# Mutations in a minibinder against a DUF1330 domain-containing protein

The target is a DUF1330 domain-containing protein from Alphaproteobacteria.

Target sequence: MPAYMVILAEINDPAAFRCYALKAAKLITEFGGEYIVRGIGESECLEGDWPDTTRLVISKWPSMATARAFWHSEAYAEIKKLRQGNATVRVRLIEGIEDL

Starting binder sequence: SLRLYLKELKVFVNVLFDMGDSPEEIVEQFEAGEFTEPNGGFSADEQVEEIREDGISYDDAINYVKNSDDYSDKQKIAMVKILEYLKSRN

In silico complex, binder last:
Amino acid sequence: MPAYMVILAEINDPAAFRCYALKAAKLITEFGGEYIVRGIGESECLEGDWPDTTRLVISKWPSMATARAFWHSEAYAEIKKLRQGNATVRVRLIEGIEDL
Amino acid sequence: SLRLYLKELKVFVNVLFDMGDSPEEIVEQFEAGEFTEPNGGFSADEQVEEIREDGISYDDAINYVKNSDDYSDKQKIAMVKILEYLKSRN
């Protein structure tokens, strides 16, 4: 069963957050994650209060276990410090349905 | 290997596209050394060393990117220009 890590971010300091984003992306790739939605594609708020300033990123993982291994790794714990104070981040890990 | 290296380079440019950078801005920042530690860990010196250790030909990498359907036009512009810059430093 694939897993999806859904990230919502309000970025206060883009230069500092960039450092985090580059290191996190490298580590995600090394752990077997793959970005499937990035924040730069066309997007449209169709209903509700969802500001354009909220960035949405989704990564796909081979399993919940693989995604948890990344999230709880010592390497990610160090990288996560780089975004402290630079963004307000919400992260939800969700089990997907069978790949078709 | 060539494909694994290009996957890492693709991830690098995509993160910066997600931040709103153009291909030209990415290349300019890379050439200016904006991604050296502590700022990002994707420095030109590290890339030259990785390419050397993996035995990758710069010309093969550049031609692979130019001719592949795996990359968007923006990705090709940024990736090729970065590889050309790295080649010029050797």
């Amino acid at each position: 069963m694939p897993a999806y890590m859904v990230i919502l971010a309000e970025i206060n300091d883009p230069a500092a957050f960039r450092c985090y984003a580059l290191k996190a992306a490298k580590l995600i790739t090394e752990f077997g994650g793959e970005y499937i939605v990035r924040g730069i594609g066309e997007s449209e708020c169709l209903e509700g209060d969802w500001p354009d300033t909220t960035r949405l990123v989704i990564s796909k993982w081979p399993s919940m276990a693989t995604a948890r291994a990344f999230w709880h790794s010592e390497a990610y714990a160090e990288i996560k410090k780089l975004r402290q104070g630079n963004a307000t981040v919400r992260v939800r890990l969700i089990e997907g349905i069978e790949d078709l | 290997s060539l494909r694994l290296y290009l996957k890492e380079l693709k991830v690098f440019v995509n993160v910066l596209f997600d931040m709103g950078d153009s291909p030209e801005e990415i290349v300019e920042q890379f050439e200016a050394g904006e991604f050296t530690e502590p700022n990002g860990g994707f420095s030109a010196d590290e890339q030259v060393e990785e390419i050397r250790e993996d035995g990758i030909s710069y010309d093969d990498a550049i031609n692979y990117v130019k001719n592949s359907d795996d990359y968007s036009d923006k990705q090709k512009i940024a990736m090729v220009k970065i590889l050309e810059y790295l080649k010029s430093r050797n």

All structures and outcomes come from computer predictions of the complex, and nothing is measured in the laboratory.

Round 1. K7M, in helix 1 of the binder, leaves the prediction essentially unchanged. Lys7 only grazes target Thr29, and methionine does the same. Exchanging a charged side chain for a nonpolar one appears to matter little at so marginal a contact. The starting design remains the baseline.

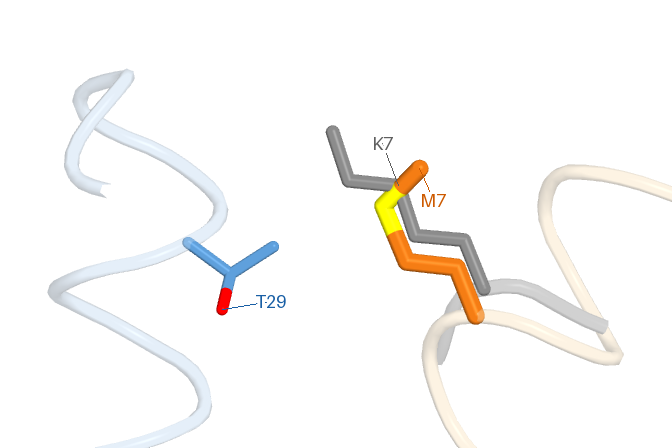
K7M beside target Thr29, with the old side chain in gray, the new one in orange and the target residue in blue. The close-ups each come from a single predicted structure, whose polar contacts are dashed; the text follows the consensus of the predictions, so the two can differ.

Round 2. M19F, also in helix 1, is computed to be favorable. Met19 rests against target Phe17, whereas Phe19 reaches Arg18 and Ala21 of the same target helix as well. The flat, rigid ring probably covers this patch better than a flexible methionine chain. Elsewhere, binder Lys7 settles against target Thr29, and binder Glu8 comes near the like charge of target Glu30. Binder Asp18 takes over the contact with target Ile40 from binder Phe17 and loses a backbone hydrogen bond with target Arg55. M19F enters the baseline.

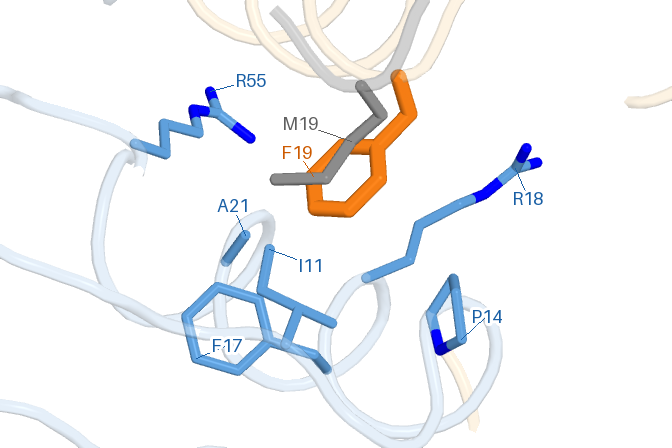
M19F among target Ile11, Pro14, Phe17, Arg18, Ala21 and Arg55.

Round 3. F19W in helix 1, combined with Q29W in helix 2, comes out behind in the prediction. Trp19 keeps target Phe17 and Ala21, leaves Arg18, and extends to Ala9, Ile11, Arg55 and Val57. At binder position 29, a hydrogen bond to target Arg18 gives way to packing against that residue. Wider contact is therefore no guarantee of improvement. The larger ring at position 19 may fit poorly, or the lost hydrogen bond may matter, but the paired mutations cannot be judged separately. Neither is kept.

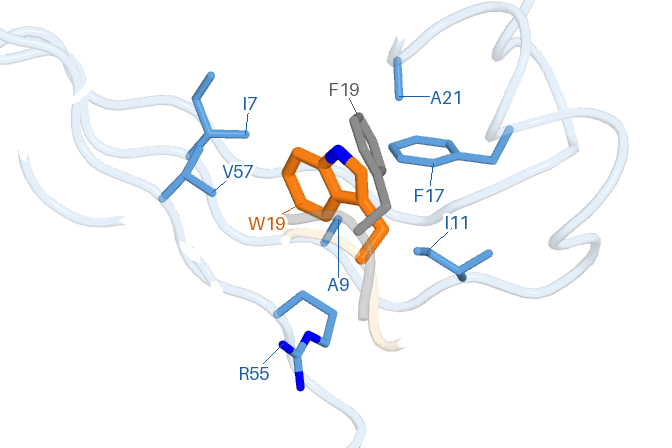
F19W with target Ala9, Ile11, Phe17, Ala21, Arg55 and Val57, the previous binder superimposed on the new pose.

Round 4. With F19K in helix 1, the design is expected to be a much weaker binder. Phe19 lies against target Phe17, Arg18 and Ala21, but the lysine variant cannot be placed reliably on the target, so its contacts are unknown. A likely explanation is that it removes a nonpolar ring while bringing a positive charge toward target Arg18. The baseline retains Phe19.

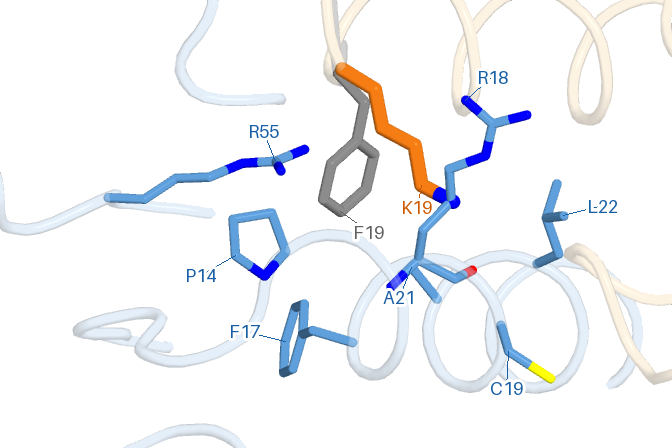
F19K, with the variant overlaid on the earlier design's pose, near target Pro14, Phe17, Arg18, Ala21 and Arg55.

Round 5. The loop mutation E37Q is computed to be unfavorable. Glu37 forms a salt bridge with target Lys23, while Gln37 holds no lasting contact with the target. Because the two side chains are similar in size, the loss of negative charge is the probable cause. A new backbone hydrogen bond between binder Pro38 and target Lys23 does not appear to compensate, nor does a shift of binder Asp18 from target Ile40 to Gly39. Glu37 stays.

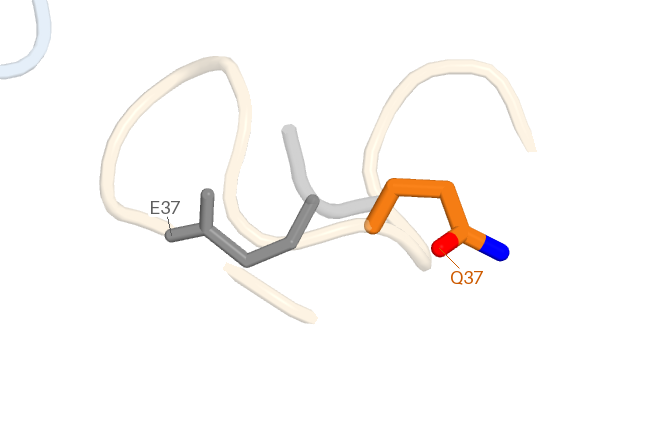
E37Q, with the previous binder superimposed on the new pose and no target residue near enough to show.

Round 6. L16G, in helix 1, comes out far behind in the prediction. Leu16 sits against target Arg18 and Leu22, and the glycine variant yields no dependable arrangement of the complex. Glycine has no side chain to cover that surface, and its flexible backbone tends to destabilize helices. Either effect could account for the result, since this helix supplies much of the interface. The mutation is discarded.

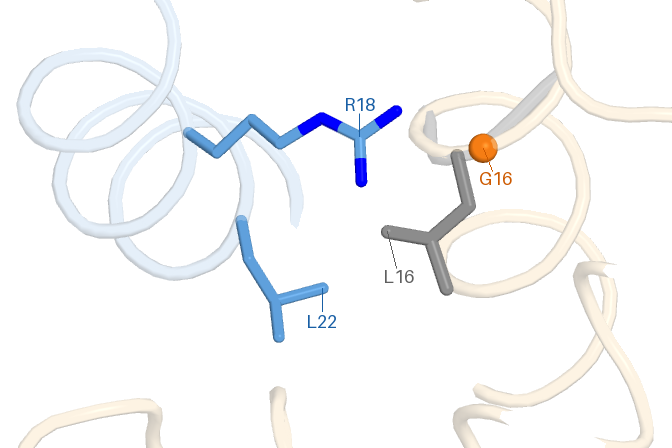
L16G opposite target Arg18 and Leu22.

Round 7. The loop mutation P38E comes out ahead in the prediction. Pro38 lightly touches target Cys19 and Lys23, and Glu38 only brushes Cys19, so direct contacts do not explain the gain. The neighboring binder residue Glu37 acquires a backbone hydrogen bond with target Lys23, while binder Lys7 loses its packing against target Thr29. Removing the constraint of proline may let the loop sit better, and an added negative charge may suit the vicinity of that target lysine. P38E joins M19F in the baseline.

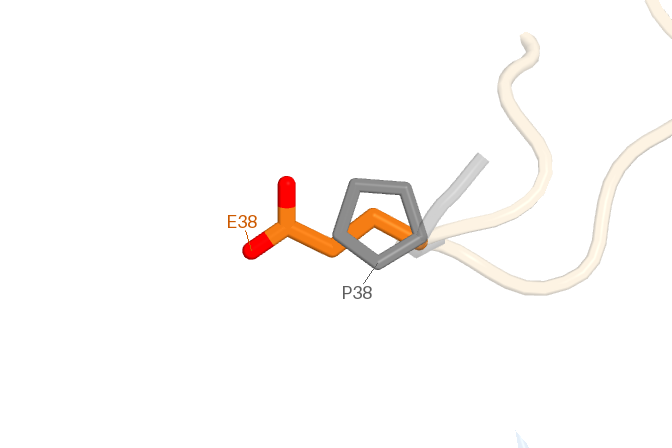
P38E, with no target residue close enough to be drawn.

Round 8. Together, V11A in helix 1 and Q75Y in helix 5 are expected to give a stronger binder. Val11 presses against target Ala25, whereas the smaller Ala11 just reaches Ala25 and Thr29. Gln75 has no persistent target contact, and Tyr75 makes a glancing one with target Ile40. Binder Asp18 also moves from target Ile40 to Gly39. Less bulk at position 11 might let helix 1 seat more comfortably, but this comparison cannot assign the gain to either mutation. Both are carried forward.

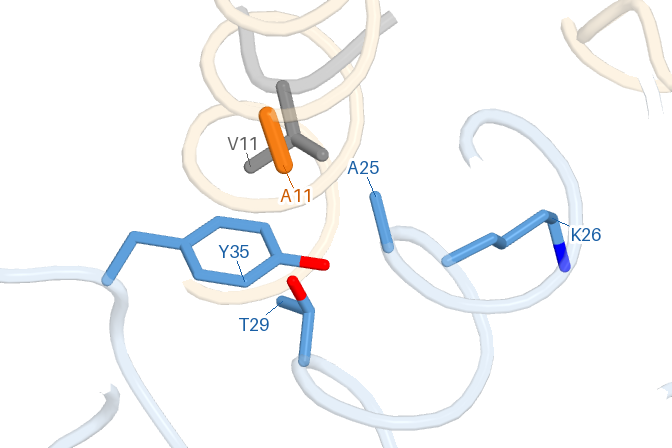
V11A facing target Ala25, Lys26, Thr29 and Tyr35.

Round 9. D21V, in the loop after helix 1, and the reversion Y75Q in helix 5 are jointly computed to be neutral. The salt bridge from Asp21 to target Arg18 becomes a faint valine contact, and binder position 75 no longer reaches target Ile40. Binder Gln29 loses its hydrogen bond to target Arg18, and binder Asp18 returns from target Gly39 to Ile40. At target Lys26, a salt bridge from binder Glu8 replaces packing by binder Phe42. Gains and losses may cancel, so the result does not show that either mutation is harmless alone. The baseline is unchanged.

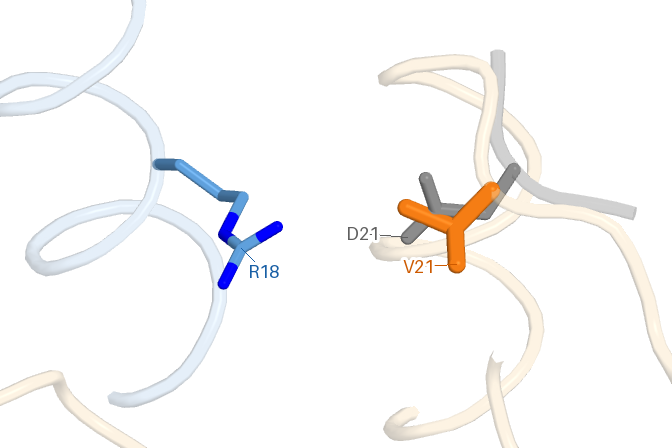
D21V next to target Arg18.

Round 10. K81Q and L86V, both in helix 5, come out level with the baseline in the prediction. Neither position engages the target consistently before or after mutation. Target Lys26 gains salt bridges with binder Glu8 and Glu50 and loses its contact with binder Phe42, an exchange with no apparent net benefit. Neither mutation is adopted.

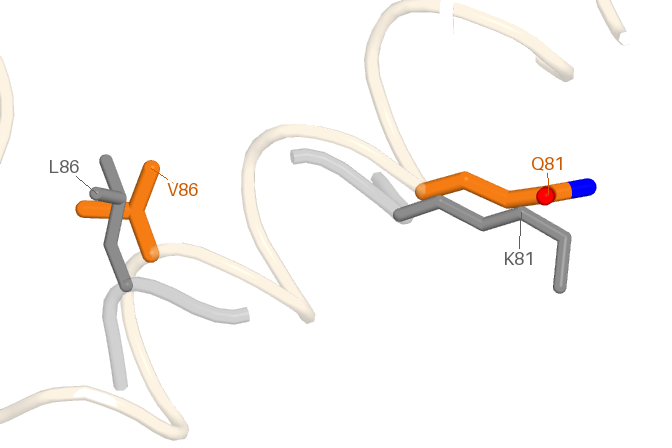
K81Q and L86V, with no target residue near enough to appear.

Round 11. The helix 1 pair F12Y and D18Q is computed to be strongly unfavorable. Tyr12 lies against target Leu22, as Phe12 does. Asp18 contacts target Arg38 and Gly39 and forms salt bridges with Arg38 and Arg55, both on target strands. Gln18 instead rests on target Arg38 and Ile40 and hydrogen bonds to the side chain and backbone of Arg38, which also gains a hydrogen bond with binder Asn14. These neutral bonds may be poor substitutes for charge pairing, although a cost from the new hydroxyl at position 12 cannot be excluded. Both mutations are dropped.

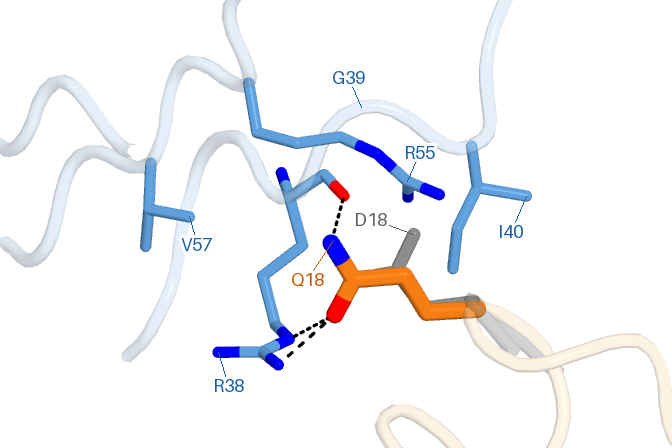
D18Q among target Arg38, Gly39, Ile40, Arg55 and Val57.

Round 12. K81Q alone makes no appreciable difference to the prediction. This helix 5 position again has no sustained target contact with either side chain. As in round 10, target Lys26 trades binder Phe42 for salt bridges with binder Glu8 and Glu50, which suggests that the two arrangements are about equally acceptable. Lys81 remains in the baseline.

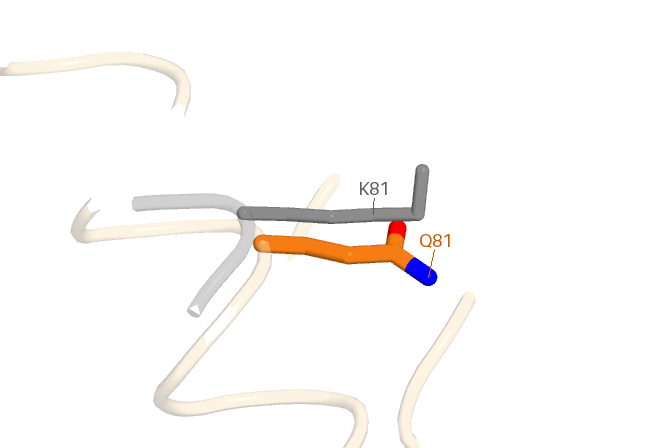
K81Q, with no target residue within drawing distance.

Round 13. A design with F35W in a loop and Y75L in helix 5 is expected to be a weaker binder. Phe35 only skims target Arg18, while Trp35 lies against both Arg18 and Leu22. Leu75 loses the light contact that tyrosine makes with target Ile40. Elsewhere, binder Lys10 gains a salt bridge with target Glu34, binder Asp18 shifts from target Gly39 to Ile40, and binder Gln29 loses its hydrogen bond to target Arg18. Tryptophan may disturb the polar contacts around that arginine, but its effect is not separated from that of Y75L. The baseline keeps Phe35 and Tyr75.

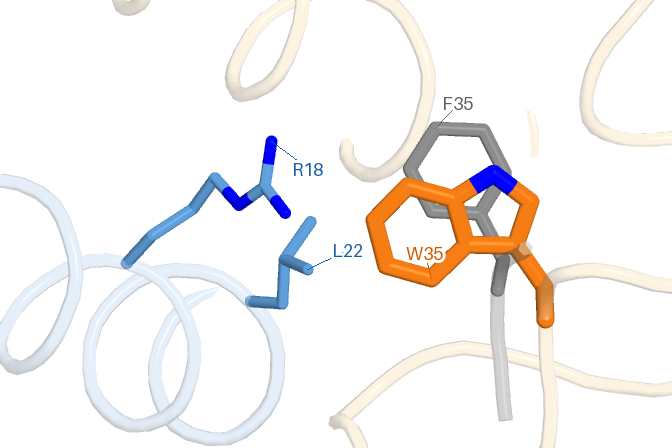
F35W beside target Arg18 and Leu22.

Round 14. On its own, the loop mutation D21V comes out behind in the prediction. Valine again offers target Arg18 only a slight touch in place of a salt bridge, and a new pairing of binder Glu8 with target Lys26 does not make up the difference. The lost charge interaction is the likely cost. The neutral result in round 9 suggests that this cost can be offset when position 75 is glutamine, though the contacts do not establish how. Asp21 is retained.

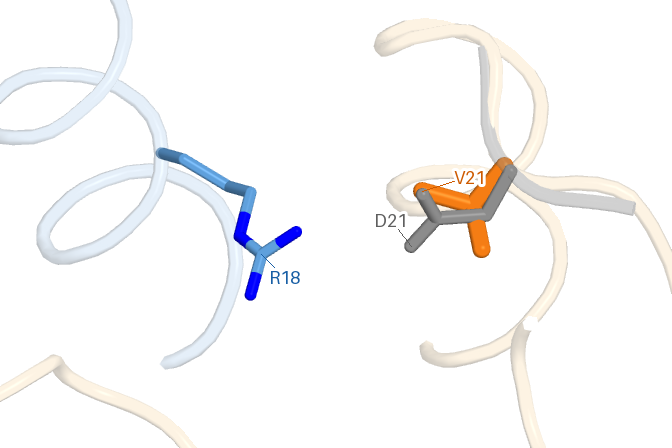
D21V and the nearby target residue Arg18.

Round 15. S72T, in a binder loop, is computed to be neutral. Neither serine nor threonine maintains contact with the target, and no other contacts change. An extra methyl group appears to be tolerated here without offering anything, and the baseline stays as it is.

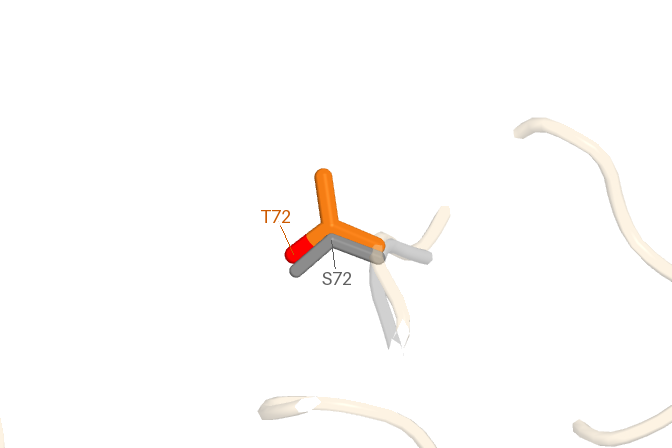
S72T, with no target residue close enough to show.

Round 16. In helix 1, E8H is computed to be unfavorable. Glu8 leans on target Thr29 and lies near the negative charge of target Glu30. His8 removes that apparent repulsion and contacts both target Lys26 and Thr29, while Lys26 exchanges binder Phe42 for a salt bridge with binder Glu46. These contacts do not readily explain the decline. Glutamate may better suit the nearby lysine or better support the binder's helix. Glu8 is kept.

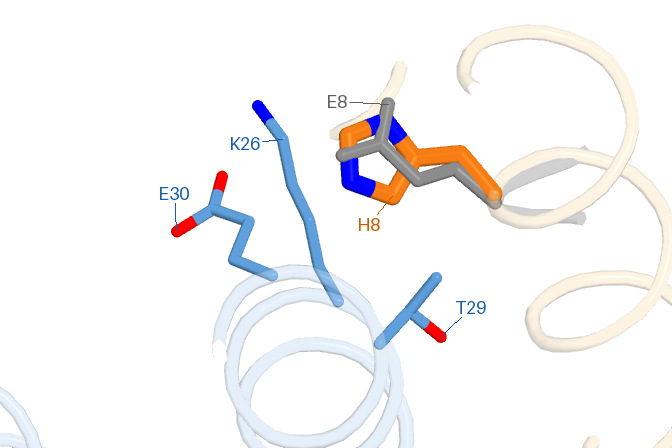
E8H with target Lys26, Thr29 and Glu30.

Round 17. D18I, in helix 1, is expected to give a much weaker binder. Isoleucine fits against target Arg38 and Ile40 but cannot reproduce the salt bridges that Asp18 makes with Arg38 and Arg55. Nonpolar packing seems a poor replacement for a negative charge shared between these arginines. The mutation is not carried forward.

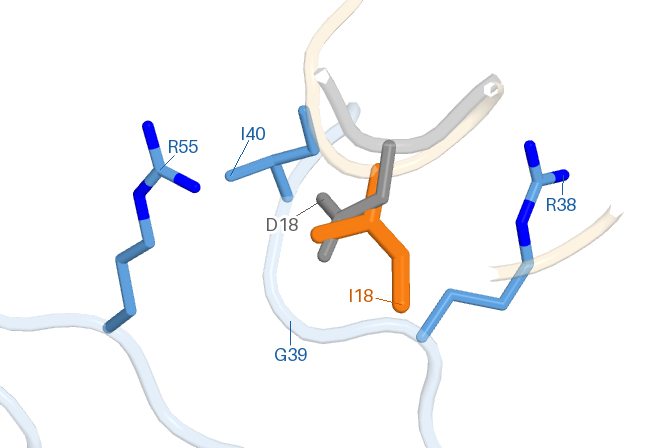
D18I near target Arg38, Gly39, Ile40 and Arg55.

Round 18. D18N, at the same position, comes out behind in the prediction. Asn18 contacts target Arg38 and Ile40 and forms neither of the aspartate's salt bridges. Target Lys26 leaves binder Phe42 and pairs with binder Glu8, Glu46 and Glu50, without recovering the loss. Asparagine nearly matches aspartate in shape, which points to charge as the important property. Its small, polar side chain may explain why the penalty is milder than with isoleucine. Asp18 stays.

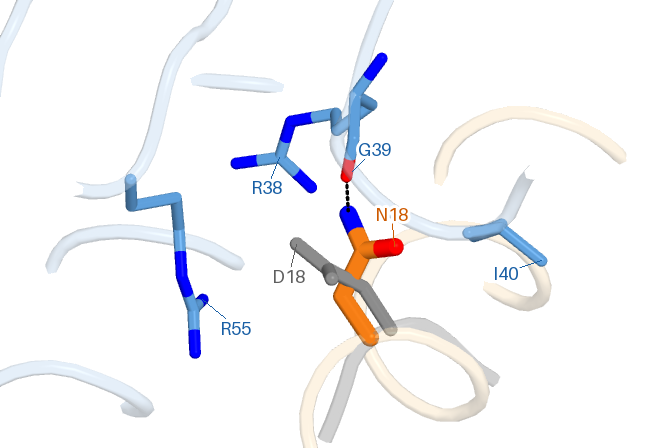
D18N alongside target Arg38, Gly39, Ile40 and Arg55.

The best design is the baseline set in round 8, which carries V11A, M19F, P38E and Q75Y. It comes out far ahead of the starting design in the prediction, and its interface is modelled with confidence.

Final binder sequence: SLRLYLKELKAFVNVLFDFGDSPEEIVEQFEAGEFTEENGGFSADEQVEEIREDGISYDDAINYVKNSDDYSDKYKIAMVKILEYLKSRN

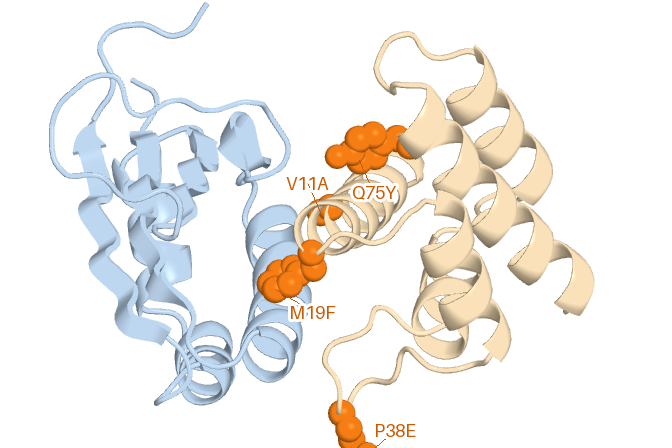
The final complex, with the target in pale blue, the binder in pale orange and the side chains that differ from the start as orange spheres.

Against this target, the predictions favor a binder helix that lays nonpolar side chains along the target's helical face. Binder Phe12, Val15 and Leu16 gather around target Leu22, and binder Phe19 covers target Pro14, Phe17 and Arg18. Phenylalanine is preferred to methionine at position 19, while lysine there or glycine at position 16 is strongly disfavored. Tryptophans at positions 19, 29 and 35 appear only in unfavorable pairs of mutations, so their extra packing has no demonstrated benefit.

Around this nonpolar center, the predictions favor acidic partners for the target's basic residues. Binder Asp18 pairs with target Arg38 and Arg55, and every variant lacking it falls behind. Binder Asp21 is best kept for target Arg18, which also hydrogen bonds to binder Gln29, and binder Glu37 is best kept near target Lys23. Glutamate is also preferred to proline at binder position 38 and to histidine at position 8, despite the latter site's proximity to target Glu30. Binder Ala11 and Tyr75 are supported only as a pair, and the mutations tried at positions 7, 72, 81 and 86 make little computed difference. The predictions argue most consistently against stripping the nonpolar center of helix 1 or neutralizing Asp18, even when new contacts form elsewhere.